# Nanobody mutations against CusF

The target is the Cu/Ag efflux protein CusF from the Telluria group.

Target sequence: MKTSIASAVLISIGLMLGSTASAQRHDEGGSTHGLSRTTGKGTITQIDLPAKKVTLDHEPIGKYKMEAGSHGFPIRSASTAAKVAVGDKVDFTIESRGNTMVITRLHKQK

Starting nanobody, numbered sequentially along the chain: QVQLQESGGGLVQPGGSLRLSCAASGRTFSIDEASWFRQAPGKEREFVATAIFSVGKTFYADSVQGRFTVSRDNAKNTVYLQMNSLKPEDTAVYYCAIEDPSGFYPGDEYWGQGTQVTVSS

This is the structural model for those sequences.
Amino acid sequence: MKTSIASAVLISIGLMLGSTASAQRHDEGGSTHGLSRTTGKGTITQIDLPAKKVTLDHEPIGKYKMEAGSHGFPIRSASTAAKVAVGDKVDFTIESRGNTMVITRLHKQK
Amino acid sequence: QVQLQESGGGLVQPGGSLRLSCAASGRTFSIDEASWFRQAPGKEREFVATAIFSVGKTFYADSVQGRFTVSRDNAKNTVYLQMNSLKPEDTAVYYCAIEDPSGFYPGDEYWGQGTQVTVSS
């Protein structure tokens, strides 16, 4: 049944997603699954490569009507954050698929 | 479509060394990002290392920093974990994971079945 499965998968940090985890996705039931892409600016306050997440103190992101603030975002892969560090001011690209927002590019501002 | 096979595990004395291999087969692609995890009995799986070969960076857990090294051989589609100065607390099943370059979501990756490493006298 679905109950015990859902709980265990959440706790596994999403890393119990080996061959059995292909269905572990953030598929929020909007009628539209359109891809969208936008850019933003912010400062990295945390990088968690094992969890594939970064936390940004960012400027407003108009396309998503997201106000300035501190938010955690999943990154596509560890390589997305390979050239940045905590404290860096960055330009970033977010891609949205369904209700999932994933950072696909991070570039340190000069 | 891609299968990973770990090998090289076994029993070793404290202070010894082992080299684990993670061989990829099936539809192949150049391996850029590879990770190692381990799970000891009764514990949650823990991060060991992630290598990003295109930029020459490897990130290690504090517990293995300076003792473990990740490398690859692209001609063999194989990633390695060189484990030196092994300690009893390194005893675990070791898993490799290789990032799917076409993936969108975090965790779009291939996993091996694991290989047992036991460090004991």

All structures and statements about binding here come from computation, not experiment.

## Glu33Tyr

The first design replaces Glu33 in the nanobody's CDR1 with tyrosine. The glutamate lies against target Ser77 and Ala78 and hydrogen bonds to the backbone of Ala78 and Ser79. Predicted affinity falls, and the starting sequence remains the working design. No reliable binding arrangement emerges, but a bulky phenol probably cannot reproduce the carboxylate's hold on the target backbone.

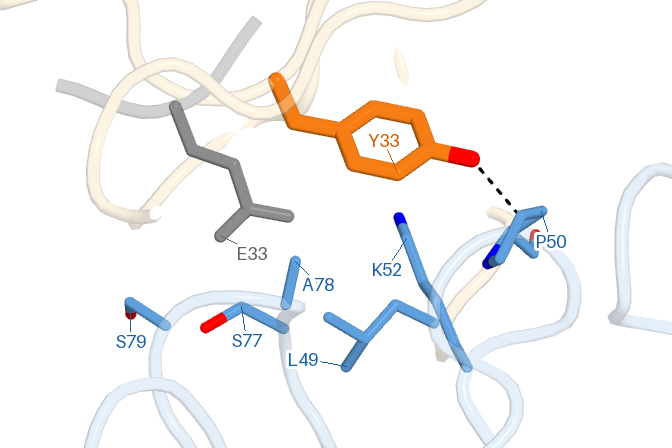
Glu33Tyr near target Ser77, Ala78 and Ser79, with the old side chain gray, the new one orange and target residues blue. Each close-up shows one of several predicted models, with close polar atoms joined by dashes; the discussion ignores those that don't recur across predictions.

## Ile52Thr

Ile52 in CDR2, which rests on target Ala78, Ser79 and Ala82, becomes threonine. This design is expected to be a weaker binder and is set aside. Its position on the target is uncertain. Threonine keeps the branched shape but introduces a hydroxyl, which may be poorly accommodated against the two alanine methyl groups.

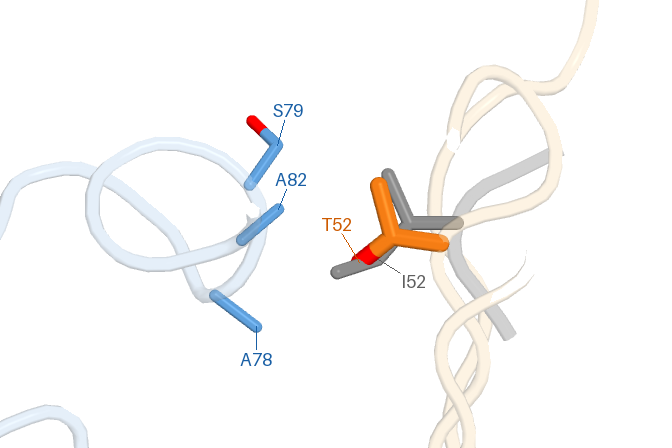
Ile52Thr beside target Ala78, Ser79 and Ala82.

## Glu33Asp

Aspartate shortens Glu33, the CDR1 residue that hydrogen bonds to the target backbone at Ala78 and Ser79, by one methylene. The mutation is computed to be unfavorable, so glutamate stays. The complex cannot be modelled with confidence. Because the charge is unchanged, the result suggests that the carboxylate also needs the reach of the longer side chain.

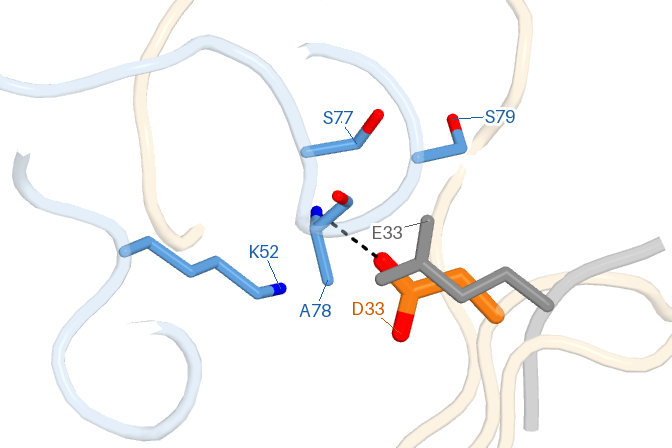
Glu33Asp with target Lys52, Ser77, Ala78 and Ser79.

## Val55Asn

Val55 in CDR2 only grazes target Ala82 and Lys83. With asparagine in its place, the nanobody is predicted to bind more weakly, and the mutation is dropped. No dependable pose is found. A polar amide may suit this edge less well than a small nonpolar group, although such light contacts explain little.

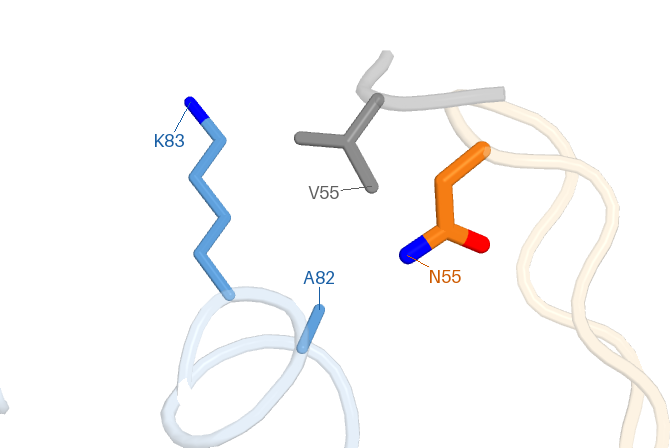
Val55Asn near target Ala82 and Lys83.

## Glu99Pro

Glu99 in CDR3 forms a salt bridge with target Lys52 and touches Ser77. Replacing it with proline is predicted to boost binding, and this becomes the working design. The nanobody repositions, with Pro99 still against Ser77 but the salt bridge gone. The contacts alone do not account for the gain. Proline restricts backbone rotation and may hold CDR3 in a shape that suits the target.

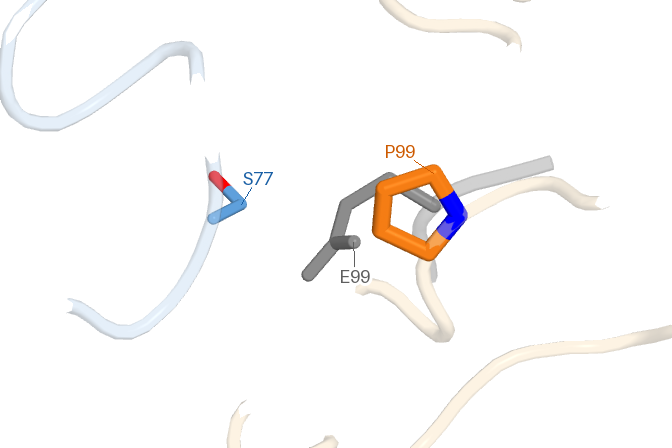
Glu99Pro beside target Ser77, with the earlier nanobody superposed on the new pose.

## Val55Ala

In the working design, CDR2 Val55 leans on target Lys83. Trimming it to alanine leaves predicted affinity about the same, and valine is retained. The pose adjusts, and Ala55 makes only glancing contact with target Ala82. Together with the asparagine result, this suggests that the position tolerates a smaller nonpolar side chain more readily than a polar one.

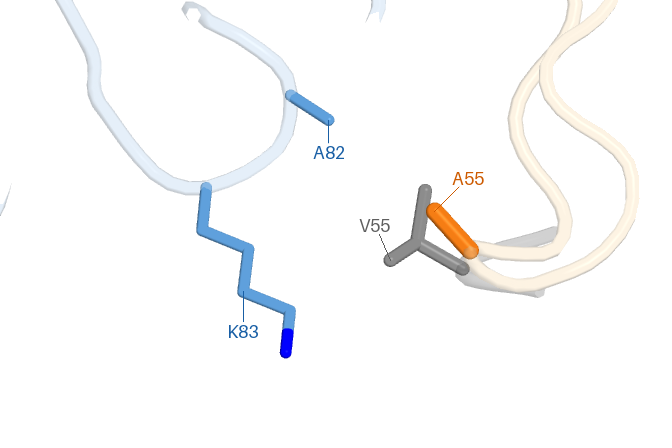
Val55Ala near target Ala82 and Lys83.

## Ile52Arg

Arginine takes the place of CDR2 Ile52, which contacts target Ala78, Ser79 and Ala82. Predicted affinity falls sharply, and the working design is unchanged. The model finds no convincing placement for this nanobody. A long, charged side chain is probably hard to fit against these small residues, where nothing acidic offsets its charge.

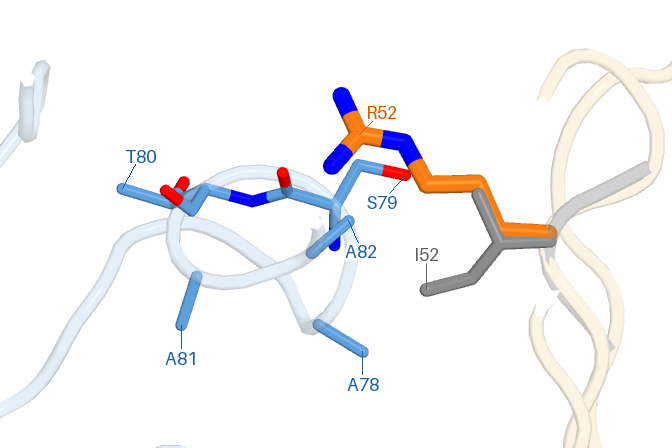
Ile52Arg, overlaid on the earlier pose, with target residues Ala78 through Ala82.

## Ile52Val

Valine removes a single carbon from Ile52 at the same patch of target Ala78, Ser79 and Ala82. This design is predicted to bind more tightly and becomes the working design, carrying Pro99 with it. Val52 keeps the same partners, so the gain may reflect a more comfortable fit. Valine is close to threonine in size and shape, which points to polarity as threonine's likely drawback.

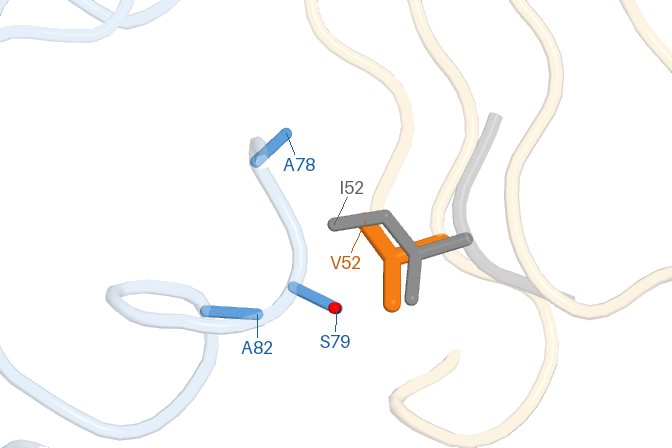
Ile52Val beside target Ala78, Ser79 and Ala82.

## Phe104Leu

Phe104 in CDR3 lies across Glu95, Arg97 and Val102 on the target's strands. Its mutation to leucine is expected to give a much weaker binder and is not kept. Leu104 merely brushes those residues and Arg76. The pose moves and nanobody Tyr105 picks up contacts with Arg97 and Val102, apparently without compensating. Hydrophobicity alone seems insufficient here, since leucine lacks the broad, flat face of the ring.

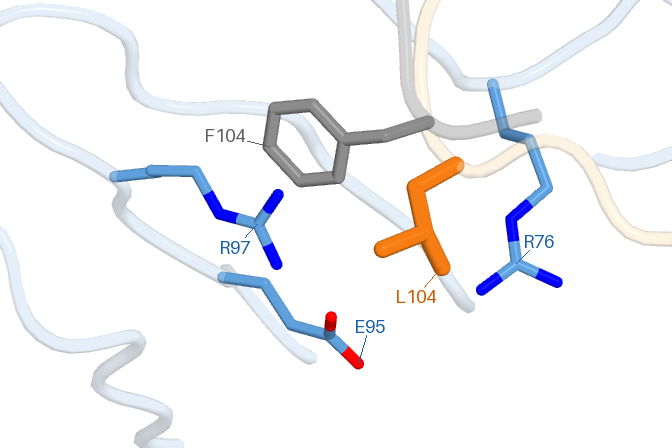
Phe104Leu near target Arg76, Glu95 and Arg97, with the earlier nanobody superposed on the new pose.

## Phe29Pro

Phe29 in CDR1, which has no consistent contact with the target, is changed to proline. The mutation is computed to be roughly neutral, and phenylalanine stays. Pro29 likewise remains off the interface, which probably explains why so different a side chain matters so little to the prediction.

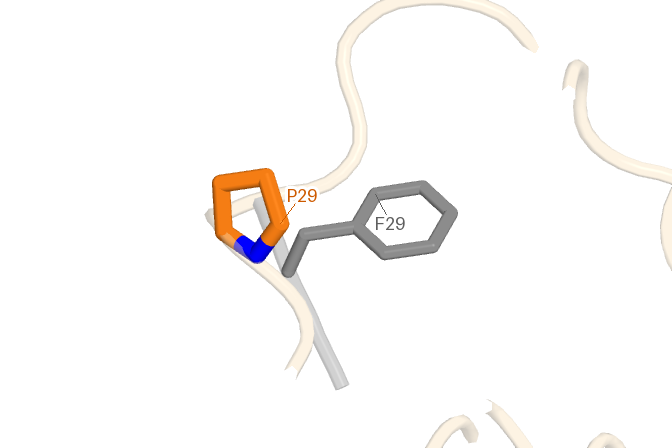
Phe29Pro, with no target residue close enough to be drawn.

## Pro106Asn

Pro106 in CDR3 sits against target Lys52 and hydrogen bonds to it through its own backbone. Asparagine here is predicted to diminish binding greatly, so proline is retained. Asn106 makes no lasting target contact, and the nanobody moves to a pose in which its Glu33 forms a salt bridge with Lys52. The proline ring probably supplies both a packing surface and the rigidity that aims the backbone carbonyl.

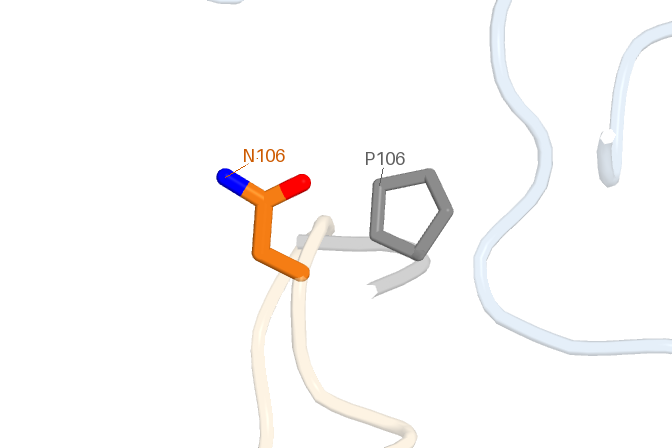
Pro106Asn, with the earlier nanobody superposed on the new pose and no target residue close enough to be drawn.

## Asp32Glu

Glutamate lengthens CDR1 Asp32, a residue in marginal contact with target Ser79. Predicted affinity is essentially unchanged, and the mutation is not carried forward. The pose shifts and Glu32 has no persistent partner, suggesting that the original contact contributes little.

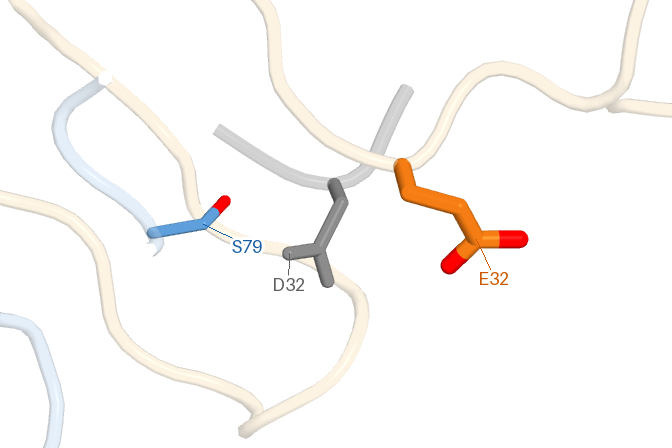
Asp32Glu near target Ser79.

## Gly107Ser

Gly107 in CDR3, which just reaches target Ile5, becomes serine. Predicted affinity rises, and Ser107 joins Val52 and Pro99 in the working design. The serine has no stable target contact of its own, but the pose changes and the neighboring Pro106 now meets target Pro74. The benefit may therefore be indirect, with a less flexible residue helping to position the loop.

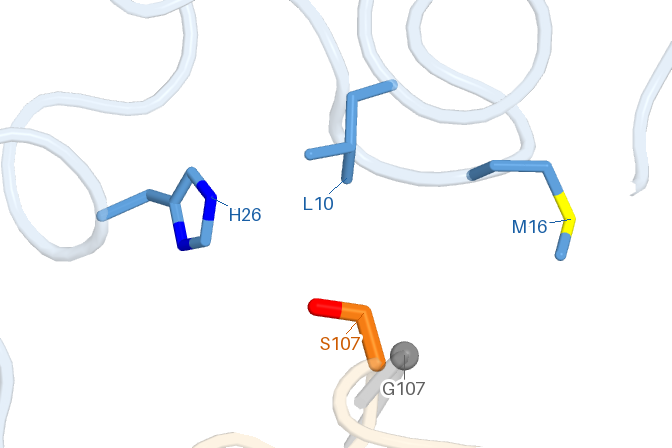
Gly107Ser with target Leu10, Met16 and His26, and the earlier nanobody superposed on the new pose.

## Pro106Asp

CDR3 Pro106 now touches both Lys52 and Pro74 of the target while keeping its backbone hydrogen bond to Lys52. With aspartate substituted, the design is predicted to bind far more weakly and is discarded. No trustworthy pose results. A carboxylate could in principle pair with the lysine, but, as with asparagine, losing the ring's shape and constraint appears to matter more.

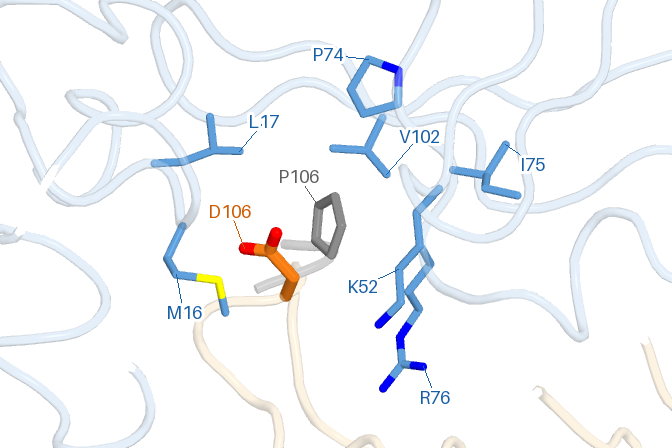
Pro106Asp, overlaid on the earlier pose, among target residues including Lys52, Pro74, Ile75 and Arg76.

## Gly103Tyr

Tyrosine replaces Gly103, a CDR3 residue whose backbone hydrogen bonds to target Arg76. The mutation is computed to be strongly unfavorable, and glycine stays. In the altered pose, Tyr103 only skims Arg76. Nanobody Pro99 loses target Ser77, while Pro106 gains contact with Arg76 but loses Pro74 and its hydrogen bond to Lys52. These scattered changes suggest that the loop needs glycine's small size or conformational freedom at this point.

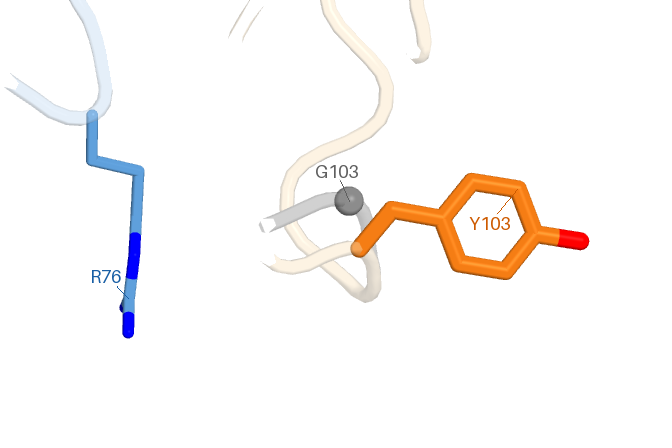
Gly103Tyr beside target Arg76.

## Glu33Leu

In the working design, CDR1 Glu33 hydrogen bonds to target Ser77 and Ser79 and to the backbone of Ala78 and Ser79. Changing it to leucine lowers predicted affinity markedly, so glutamate is kept. Leu33 touches Ala78 and Ser79, but its side chain cannot hydrogen bond. As the nanobody shifts, Pro99 loses target Ser77 and Pro106 loses target Pro74. Glutamate thus seems to anchor the pose in a way that tyrosine, aspartate and leucine cannot.

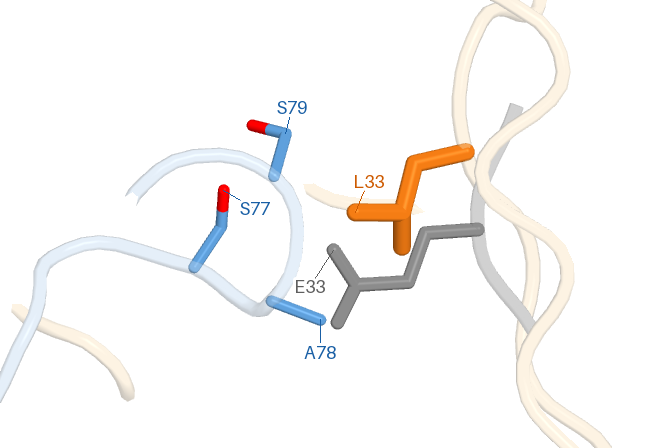
Glu33Leu beside target Ser77, Ala78 and Ser79.

## Phe104Glu

CDR3 Phe104, now covering target Glu95, Ser96, Arg97 and Val102, is mutated to glutamate. The design is expected to be a far weaker binder and is not adopted. Its binding geometry is unresolved. Although Arg97 offers a positive charge, glutamate would also lie near Glu95 and the nonpolar Val102, and like leucine it lacks an aromatic surface.

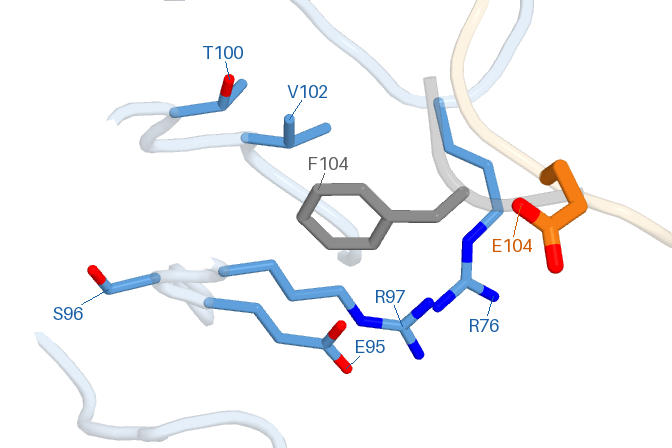
Phe104Glu among target residues including Glu95, Ser96, Arg97 and Val102.

## Val52Tyr

Tyrosine is introduced at CDR2 Val52, which sits against target Ala78, Ser79 and Ala82. Predicted affinity falls steeply, and valine remains. The nanobody cannot be placed with any certainty. The ring is probably too large for this close contact, consistent with the arginine result and with the preference for valine over isoleucine.

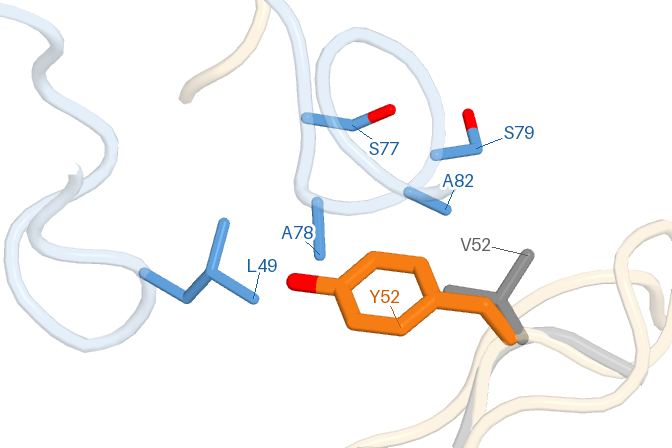
Val52Tyr, overlaid on the earlier pose, with target Leu49, Ser77, Ala78, Ser79 and Ala82.

## Phe59Leu

Phe59 in CDR2, which contacts target Leu49, becomes leucine. The design is predicted to bind about as tightly as before, and the working design keeps phenylalanine. After a shift in pose, Leu59 touches both Leu49 and Pro50. This nonpolar patch appears to accept either an aliphatic or an aromatic partner.

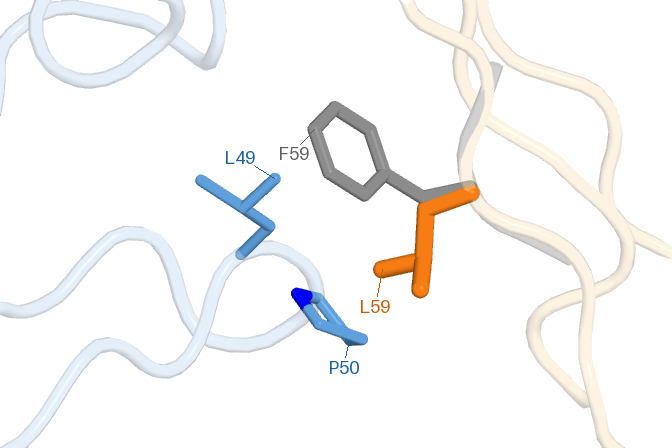
Phe59Leu near target Leu49 and Pro50, with the earlier nanobody superposed on the new pose.

## The final design and what CusF favors

The best design overall combines Ile52Val, Glu99Pro and Gly107Ser. It is predicted to bind much more tightly than the starting nanobody, although confidence in its modelled interface is only moderate.

Final nanobody: QVQLQESGGGLVQPGGSLRLSCAASGRTFSIDEASWFRQAPGKEREFVATAVFSVGKTFYADSVQGRFTVSRDNAKNTVYLQMNSLKPEDTAVYYCAIPDPSGFYPSDEYWGQGTQVTVSS

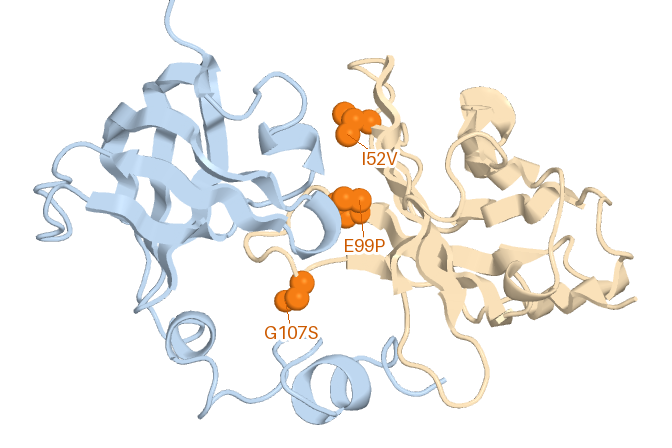
The final complex, with the target pale blue, the nanobody pale orange and side chains that differ from the start as orange spheres.

Around target Ser77 to Ala82, the predictions favor a hydrogen-bonding anchor next to compact nonpolar packing. Glutamate at nanobody position 33 appears to have the necessary reach and polarity, whereas shorter, aromatic and aliphatic replacements all lower predicted affinity. Nanobody position 52 does best with valine, and polar, charged or bulky residues there are disfavored.

In CDR3, the predictions favor the aromatic Phe104 over target Glu95, Ser96, Arg97 and Val102, and they seem sensitive to loop shape. The backbones of nanobody Asp100, Pro101 and Gly103 hydrogen bond to target Arg76, while Pro106 meets target Lys52 and Pro74. Pro99 and Ser107 may help by steadying this arrangement. Bulk at position 103 and replacement of the rings at 104 or 106 are best avoided, even when a new charge looks complementary to a nearby target residue.

Elsewhere the predictions are more permissive, accepting valine or alanine at nanobody position 55 (though not asparagine), phenylalanine or leucine at 59, and the mutations tried at 29 and 32. Other modelled contacts remain untested, including nanobody Phe47 with target Pro50, Lys57 with the Ala82 backbone, Tyr105 with His26 and Thr100, and the Glu109 salt bridge to Lys52.